# Nanobody contacts along a helix and loop of flavin reductase

A tryptophan on a helix of the target, flavin reductase, sits amid the starting nanobody's CDR1 and CDR3 side chains. Acidic residues lie to one side of it, tyrosines to the other, and the target's N-terminal loop runs nearby. All complexes here are modeled, and every binding outcome is a prediction drawn from them.

Target sequence: MTTHGPVLPMWSCGGCGGPWPCATRRHELRAEFAGTPVSLALYMGSYLVWAAEDLTWVPAGLLHRRFLGWVR

Starting nanobody: QVQLVESGGGLVQPGGSLRLSCAASGFTSSYYDMGWYRQAPGKQRELVARFFGYGIAIYADSVKGRFTISGDNAKNTVYLQMNSLKPEDTAVYYCNADELSRSYGGGIEYYWGQGTQVTVSS

Structure prediction before any mutation:
């Protein structure tokens, strides 16, 4: 369980206040997925789909970079 | 109240099979994913498998090719088919769900079942 989850509708981090996923959440997720970046990308892809319903003014490329660009 | 009820655990010989079930009730949104974690005595809980609402599954490397997670069309129940079981698979298996509340100020709620024991005798 994490305290660095998203707060809707802006998808800010509830723990640190920055854009979710924050640096802390990214670190937690990398540890949870322990060297399985494809699995992590699929996990984050599910949240990208949900976030796109809220962040309709954000260009798709920027959302993609935000949710998936750090997975490597 | 969201409830997750696991069933299907037990004692099996190495090489055997078990099928775990997790029935969920009480979700307030259609935005959730379900999965299975396990914890052996003295070890940290680890991801086993996760089933996403768009029909894709992920697996821990240690179980790939042996375990299969699946869900029904309503996504209220997930199953874990465990084949070619090994003594190393002995653990308490927990069902988990992450639900996204889309109300203003909402977020991800995390739910856990009570767990079901799987024992693979060596």
């Amino acid at each position: 369980m994490t305290t660095h989850g998203p707060v809707l509708p802006m998808w800010s981090c509830g723990g640190c206040g920055g854009p979710w996923p924050c640096a802390t959440r990214r670190h937690e997720l990398r540890a949870e997925f322990a060297g399985t970046p494809v699995s992590l990308a699929l996990y984050m892809g599910s949240y990208l789909v949900w976030a796109a319903e809220d962040l309709t003014w954000v260009p798709a490329g920027l959302l993609h970079r935000r949710f998936l660009g750090w997975v490597r | 109240q969201v409830q997750l009820v696991e069933s299907g655990g037990g004692l099996v010989q190495p090489g055997g099979s078990l099928r775990l079930s997790c029935a969920a009730s009480g979700f307030t949104s259609s935005y959730y994913d379900m999965g299975w974690y396990r914890q052996a005595p003295g070890k940290q809980r680890e991801l086993v498998a996760r089933f996403f609402g768009y029909g894709i599954a992920i697996y821990a490397d240690s179980v790939k090719g042996r375990f299969t997670i699946s869900g029904d069309n309503a996504k209220n129940t997930v199953y874990l088919q465990m084949n070619s079981l090994k003594p190393e698979d002995t653990a308490v298996y927990y069902c988990n769900a992450d639900e996204l509340s889309r109300s203003y100020g909402g977020g991800i709620e995390y739910y856990w079942g009570q767990g079901t024991q799987v024992t693979v005798s060596s």

Numbering is sequential along each chain, not by an antibody scheme. Changes are always in the binder, and each design is built on and compared with the best design so far.

## CDR2 and the helical face

The first design combines Y54Q, I58M and G107Y. Y54 hydrogen-bonds to the target's L42 backbone and lies against S46, I58 rests on target F33, S39 and L42, and G107 grazes the target loop. Predicted affinity decreases sharply. The binder has no reliable placement, so the changes cannot be judged separately.

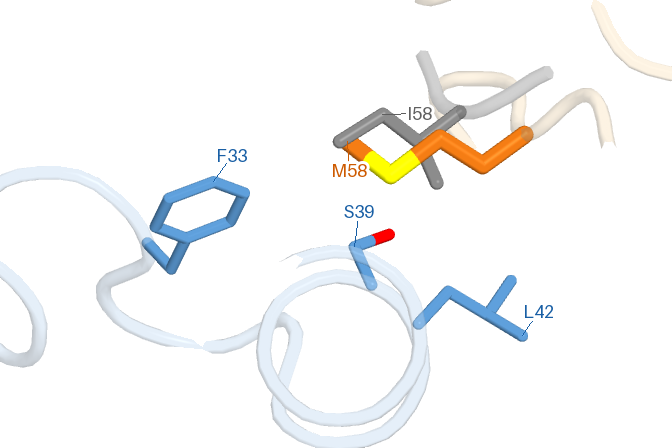
I58M beside target F33, S39 and L42, with the old side chain gray, the new one orange and target residues blue, as in all close-ups. In every panel, a dashed line is a polar contact in that particular model; the text goes by what most predictions agree on, which may be fewer bonds.

Y32D, I58D and G107H alter the same I58 and G107, plus a tyrosine that brushes target W50. The set is predicted to be very damaging. Its pose is uncertain, but burying aspartate against target F33 and L42 would plausibly cost hydration with nothing in return.

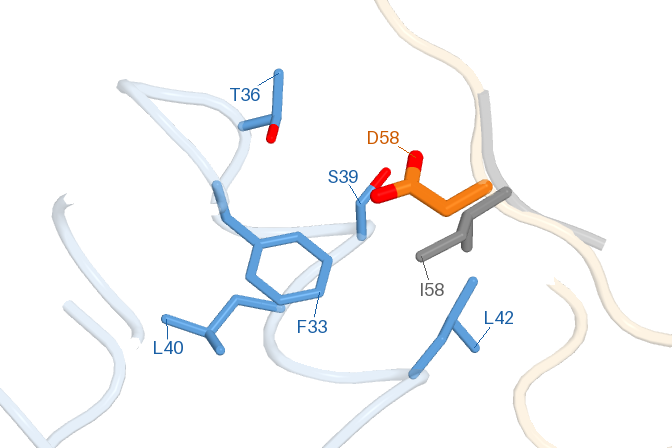
I58D laid onto the earlier design's pose, near target F33, S39 and L42.

## The central tryptophan and its surroundings

D33H and R102K come next. D33 lies against target W50, while R102 touches target L8 and E53, hydrogen-bonds to the W50 backbone and forms salt bridges with E53 and D54. The pair is predicted to strengthen binding and is carried forward. H33 contacts target S46 as well as W50, and K102 keeps the polar links, although binder I56 leaves target L42. A ring may suit the tryptophan's surface better than a carboxylate, but neither change is tested alone.

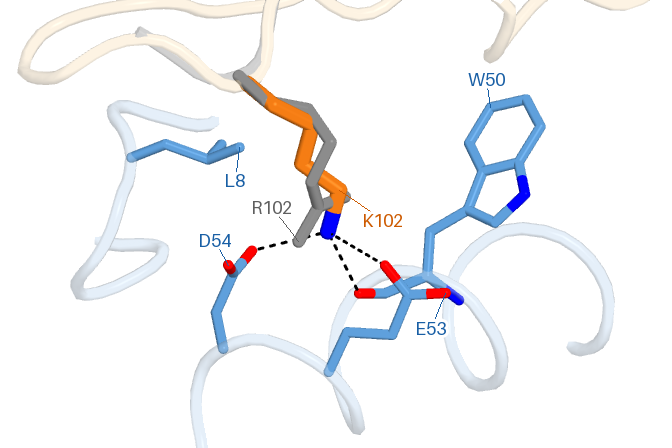
R102K with target L8, W50, E53 and D54.

R50P, D98Y and L100F replace an arginine lying on target Y43, an aspartate skimming Y43 and Y47, and a leucine nestled among L8, W11 and W50. This design is far inferior by the score. No dependable complex emerges; proline could disturb the binder's strand, and the new rings could crowd the interface.

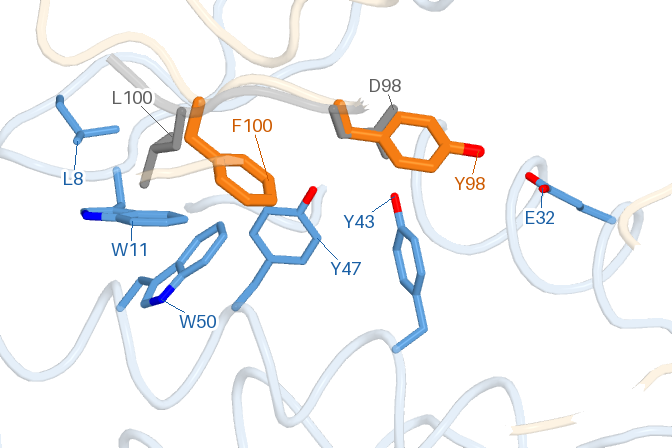
L100F and D98Y laid onto the earlier design's pose, near target W11, Y43, Y47 and W50.

Y32R, S101D and G107D put charges at positions that only graze target W50, L8 and P6, respectively. Together they are expected to hurt considerably. The same faint contacts persist, leaving the loss unexplained.

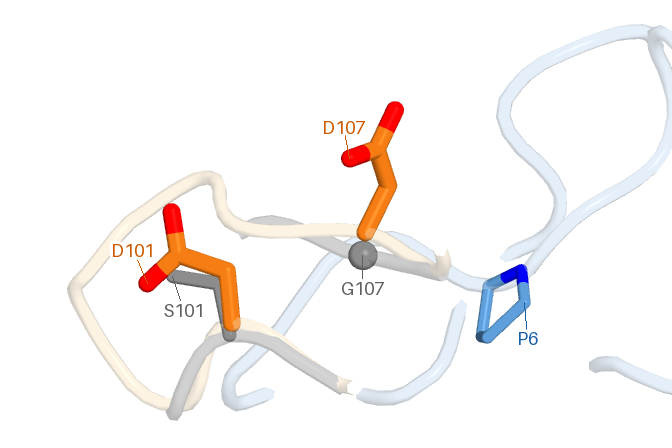
G107D and S101D, with target P6.

I58F, G107R and I108R enlarge the isoleucine on target F33, S39 and L42, the glycine near P6, and the isoleucine on P6 and Y47. Predicted binding weakens greatly. The model cannot place the binder with confidence, perhaps because bulk and charge fit these largely nonpolar surfaces poorly.

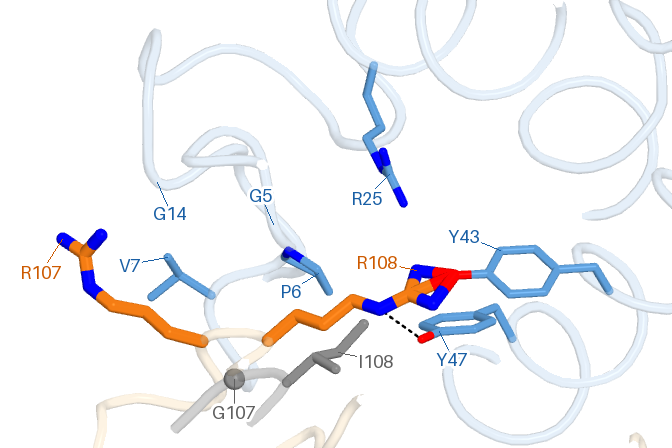
I108R and G107R near target P6, R25 and Y47.

Another design carries F52M, D98N and K102R. F52 covers target L42, Y43 and S46, D98 lightly meets Y43 and Y47, and K102 pairs with E53 and D54. Predicted affinity increases, making this the best design so far. M52 contacts only target Y43, N98 hydrogen-bonds to it, and R102 retains the D54 salt bridge. Binder I58 also reaches target Y43 and I56 regains L42, while H33 packs less on S46. Fuller engagement of Y43 may account for the gain.

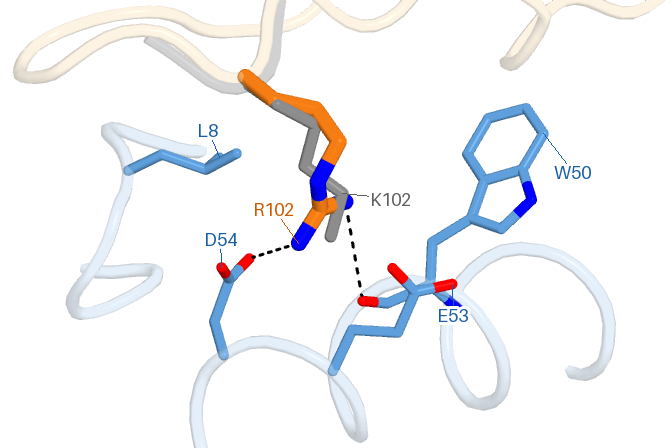
K102R with target L8, W50, E53 and D54.

## CDR3 and the N-terminal loop

L100R, R102F and G106E change the leucine among target L8, W11 and W50, the partner of target D54, and a glycine bonded backbone to backbone with target L8. The combination is predicted to be severely damaging. Its placement is unresolved, but it likely both buries a charge and sacrifices a salt bridge.

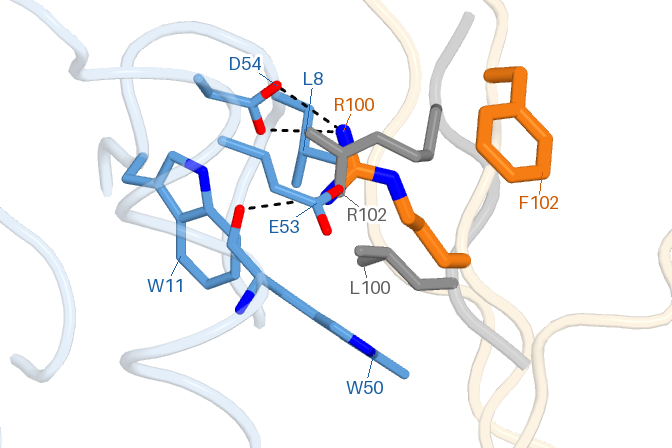
L100R and R102F near target L8, W11, W50, E53 and D54.

Y32M, Y59L and L100V pair changes at tyrosines brushing target W50 and S39 with a shortening of that same leucine. Predicted affinity falls steeply. V100 touches target P6, L8 and W50 but not W11, M32 still grazes W50, and L59 has no stable contact. Binder Y31 gains target L8, but I58, N98 and Y104 lose links to target L42, Y43 and P9. Valine may underfill the pocket and shift the binder.

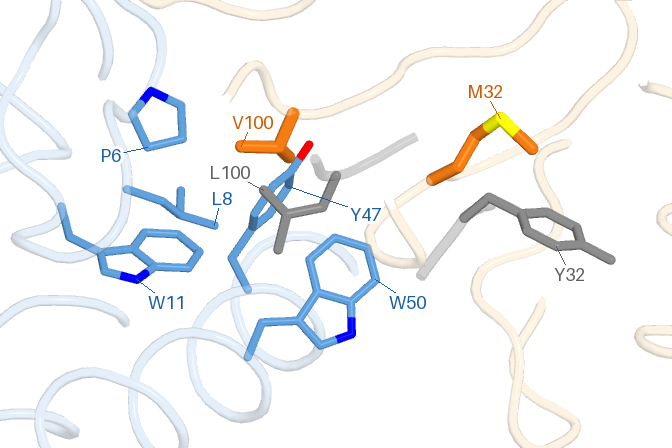
L100V and Y32M near target P6, L8, W11 and W50.

In Y31I, R102M and G106V, the outgoing tyrosine lies on target W50 and hydrogen-bonds to E53, the arginine pairs with D54, and the glycine binds the L8 backbone. These changes are expected to hurt badly. No trustworthy pose results, possibly because the acidic residues lose their polar partners.

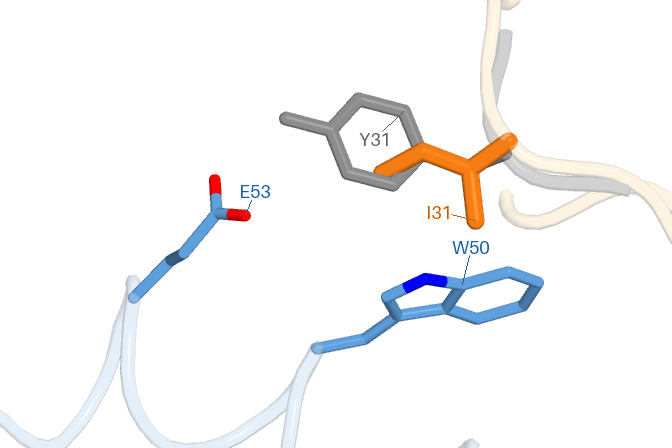
Y31I laid onto the earlier design's pose, beside target W50 and E53.

L100W, S103D and I108M replace the leucine against target L8, W11 and W50, a serine grazing L8, and the isoleucine on P6 and Y47. The design is markedly inferior by the score. Its binding mode is uncertain, though tryptophan may be too large for the leucine's pocket.

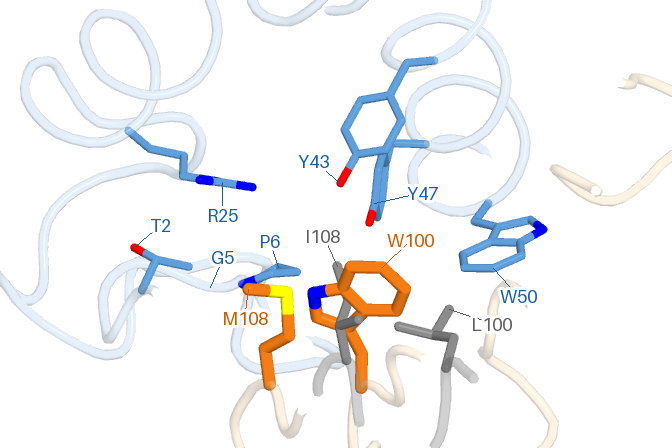
L100W and I108M near target P6, Y47 and W50.

## CDR1, CDR2 and the aromatic stretch

Y31I, H33T and I108L remove the partner of target W50 and E53, a histidine that now hydrogen-bonds to S46 and lies on Y47 and W50, and the isoleucine beside P6 and Y47. They are predicted to weaken binding greatly. The complex is poorly defined, and losing both CDR1 rings is a plausible cause.

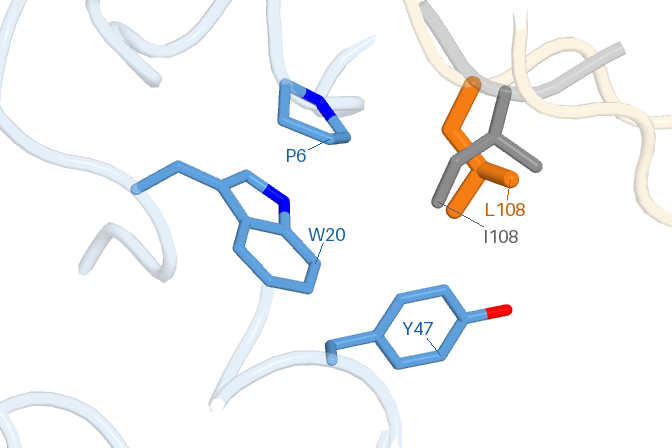
I108L with target P6, W20 and Y47.

H33T, N98D and Y104R change that histidine, the asparagine bonded to target Y43, and a tyrosine on target P9. Predicted affinity drops substantially. T33 only brushes target W50, R104 finds no lasting partner, and binder Y31 and I56 lose target E53 and L42. D98 hydrogen-bonds to target Y43 and Y47, and binder L47, Y59 and D61 gain target E32, S39 and T36. These additions apparently cannot make up for the lost contacts.

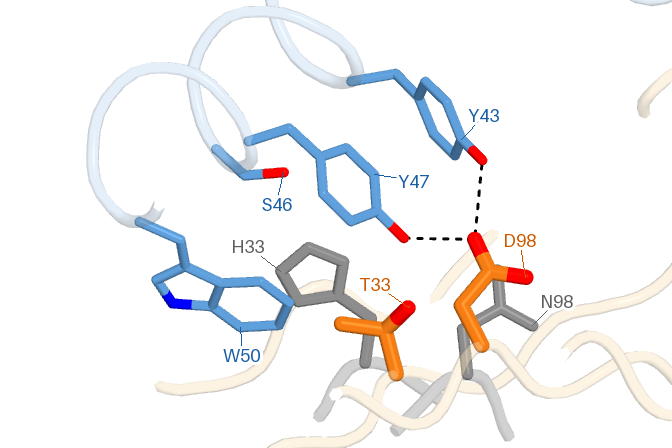
H33T and N98D with target Y43, S46, Y47 and W50.

G53S, Y54F and S101I involve two CDR2 residues currently without stable target contacts and a serine skimming target L8. The set is predicted to be advantageous and becomes the best design so far. F54 settles against target S46 and V49, while S53 and I101 only graze W50 and L8. The new nonpolar packing is a likely contributor, although it is not isolated.

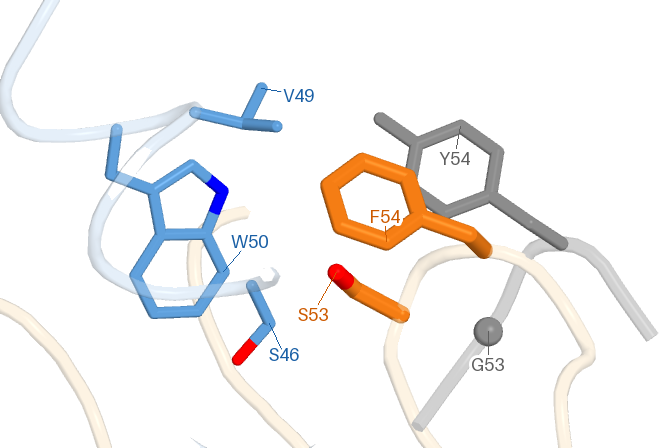
Y54F and G53S with target S46, V49 and W50.

## The flanks of the site

A57I, S103G and I108L alter an alanine with no regular contact, a serine grazing target L8, and the isoleucine now on target P6, W20 and Y47. They are predicted to be tolerated, with no clear gain, and are not kept. L108 holds target P6 and Y47 but loses W20, and I57 and G103 touch the target only lightly. Binder R102 trades target L8 for a hydrogen bond to the W50 backbone, and H33 leaves target Y43. The small shifts may cancel.

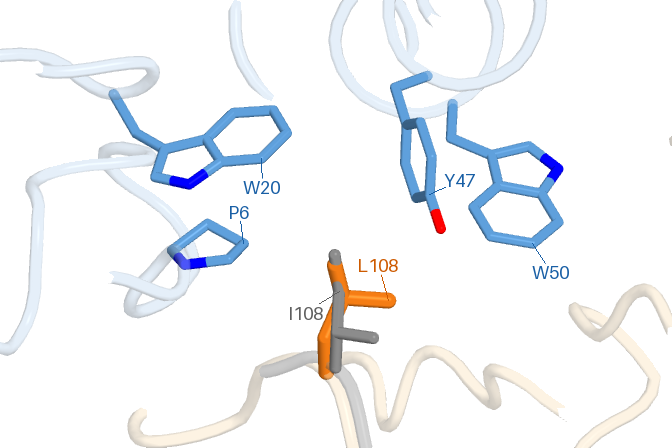
I108L with target P6, W20, Y47 and W50.

H33A, N98V and Y104R replace the histidine among target Y43, Y47 and W50, the asparagine now bonded to both those tyrosines, and the ring on P9. A large decrease in affinity is predicted. No pose is convincing, but alanine and valine cannot supply the former side-chain hydrogen bonds.

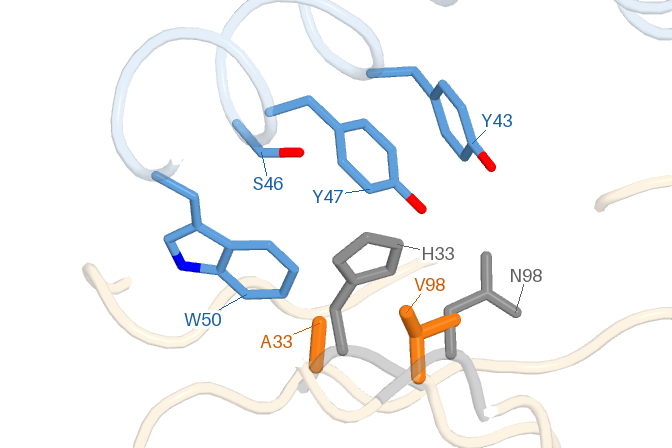
H33A and N98V with target Y43, S46, Y47 and W50.

Y31V, I58K and G105S affect the tyrosine on target W50 and E53, the isoleucine on S39, L42 and Y43, and a glycine bonded to the L8 backbone. The result is far inferior by the score. Placement is again unreliable; lost ring contact, buried charge or a stiffer loop could each contribute.

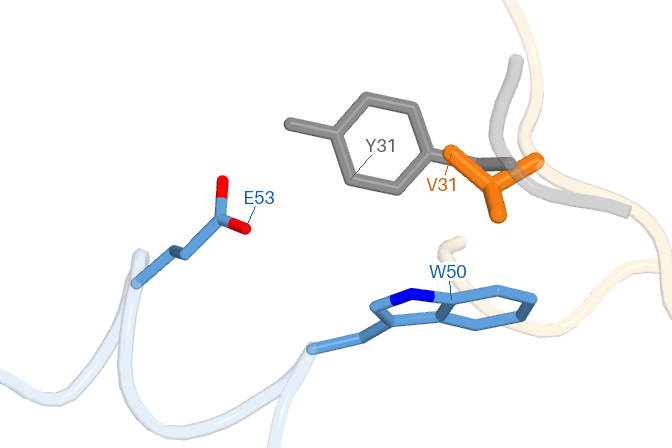
Y31V laid onto the earlier design's pose, beside target W50 and E53.

I108L and Y110H change the isoleucine on target P6, W20 and Y47 and a tyrosine covering target M1 and T2. The pair is expected to hurt and is not retained. L108 again loses target W20, and H110 merely brushes M1. Since I108L appears in a tolerated design, the smaller, more polar histidine is the likelier cause.

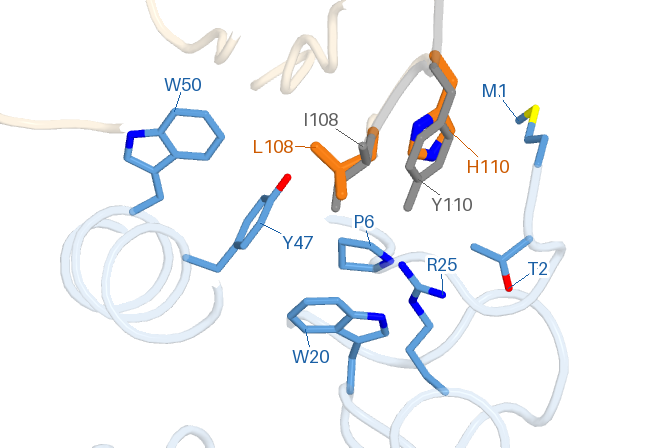
I108L and Y110H near target M1, T2, P6, W20 and Y47.

## What the target favors

The best design overall carries D33H, F52M, G53S, Y54F, D98N and S101I, with arginine restored at 102. It has a confidently modeled interface and is predicted to bind far better than the starting nanobody.

Final nanobody: QVQLVESGGGLVQPGGSLRLSCAASGFTSSYYHMGWYRQAPGKQRELVARFMSFGIAIYADSVKGRFTISGDNAKNTVYLQMNSLKPEDTAVYYCNANELIRSYGGGIEYYWGQGTQVTVSS

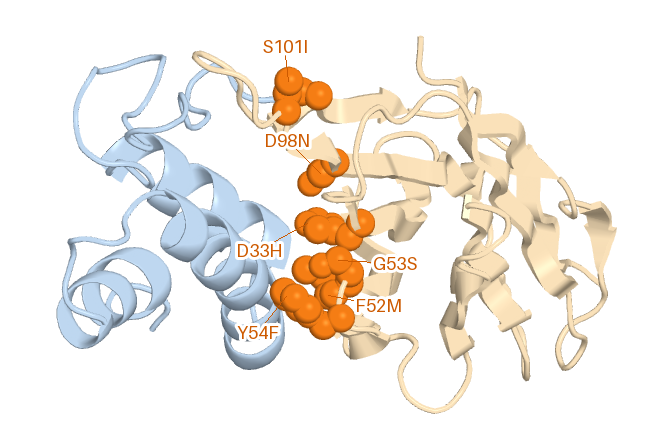
The final complex, with the target pale blue, the binder pale orange and side chains that differ from the start as orange spheres.

The predictions favor surrounding target W50 with rings at binder positions 31 and 33 and a leucine at 100 that also reaches target L8 and W11. Target E53 and D54 suit arginine or lysine at binder 102, while target Y43 and Y47 suit a hydrogen-bonding partner such as N98. Nonpolar binder residues M52, F54, I56 and I58 cover the helix from target S39 to V49. Along the target's N-terminal loop, the favored binder keeps G105 and G106 for backbone pairing, an aliphatic residue at 108, and tyrosines at 104 and 110.

Because changes come in groups, the cautions are inferences. The predictions argue against resizing binder L100, removing the CDR1 rings or the positive charge at 102, placing charges at 58 or 108, and giving side chains to glycines 105 to 107.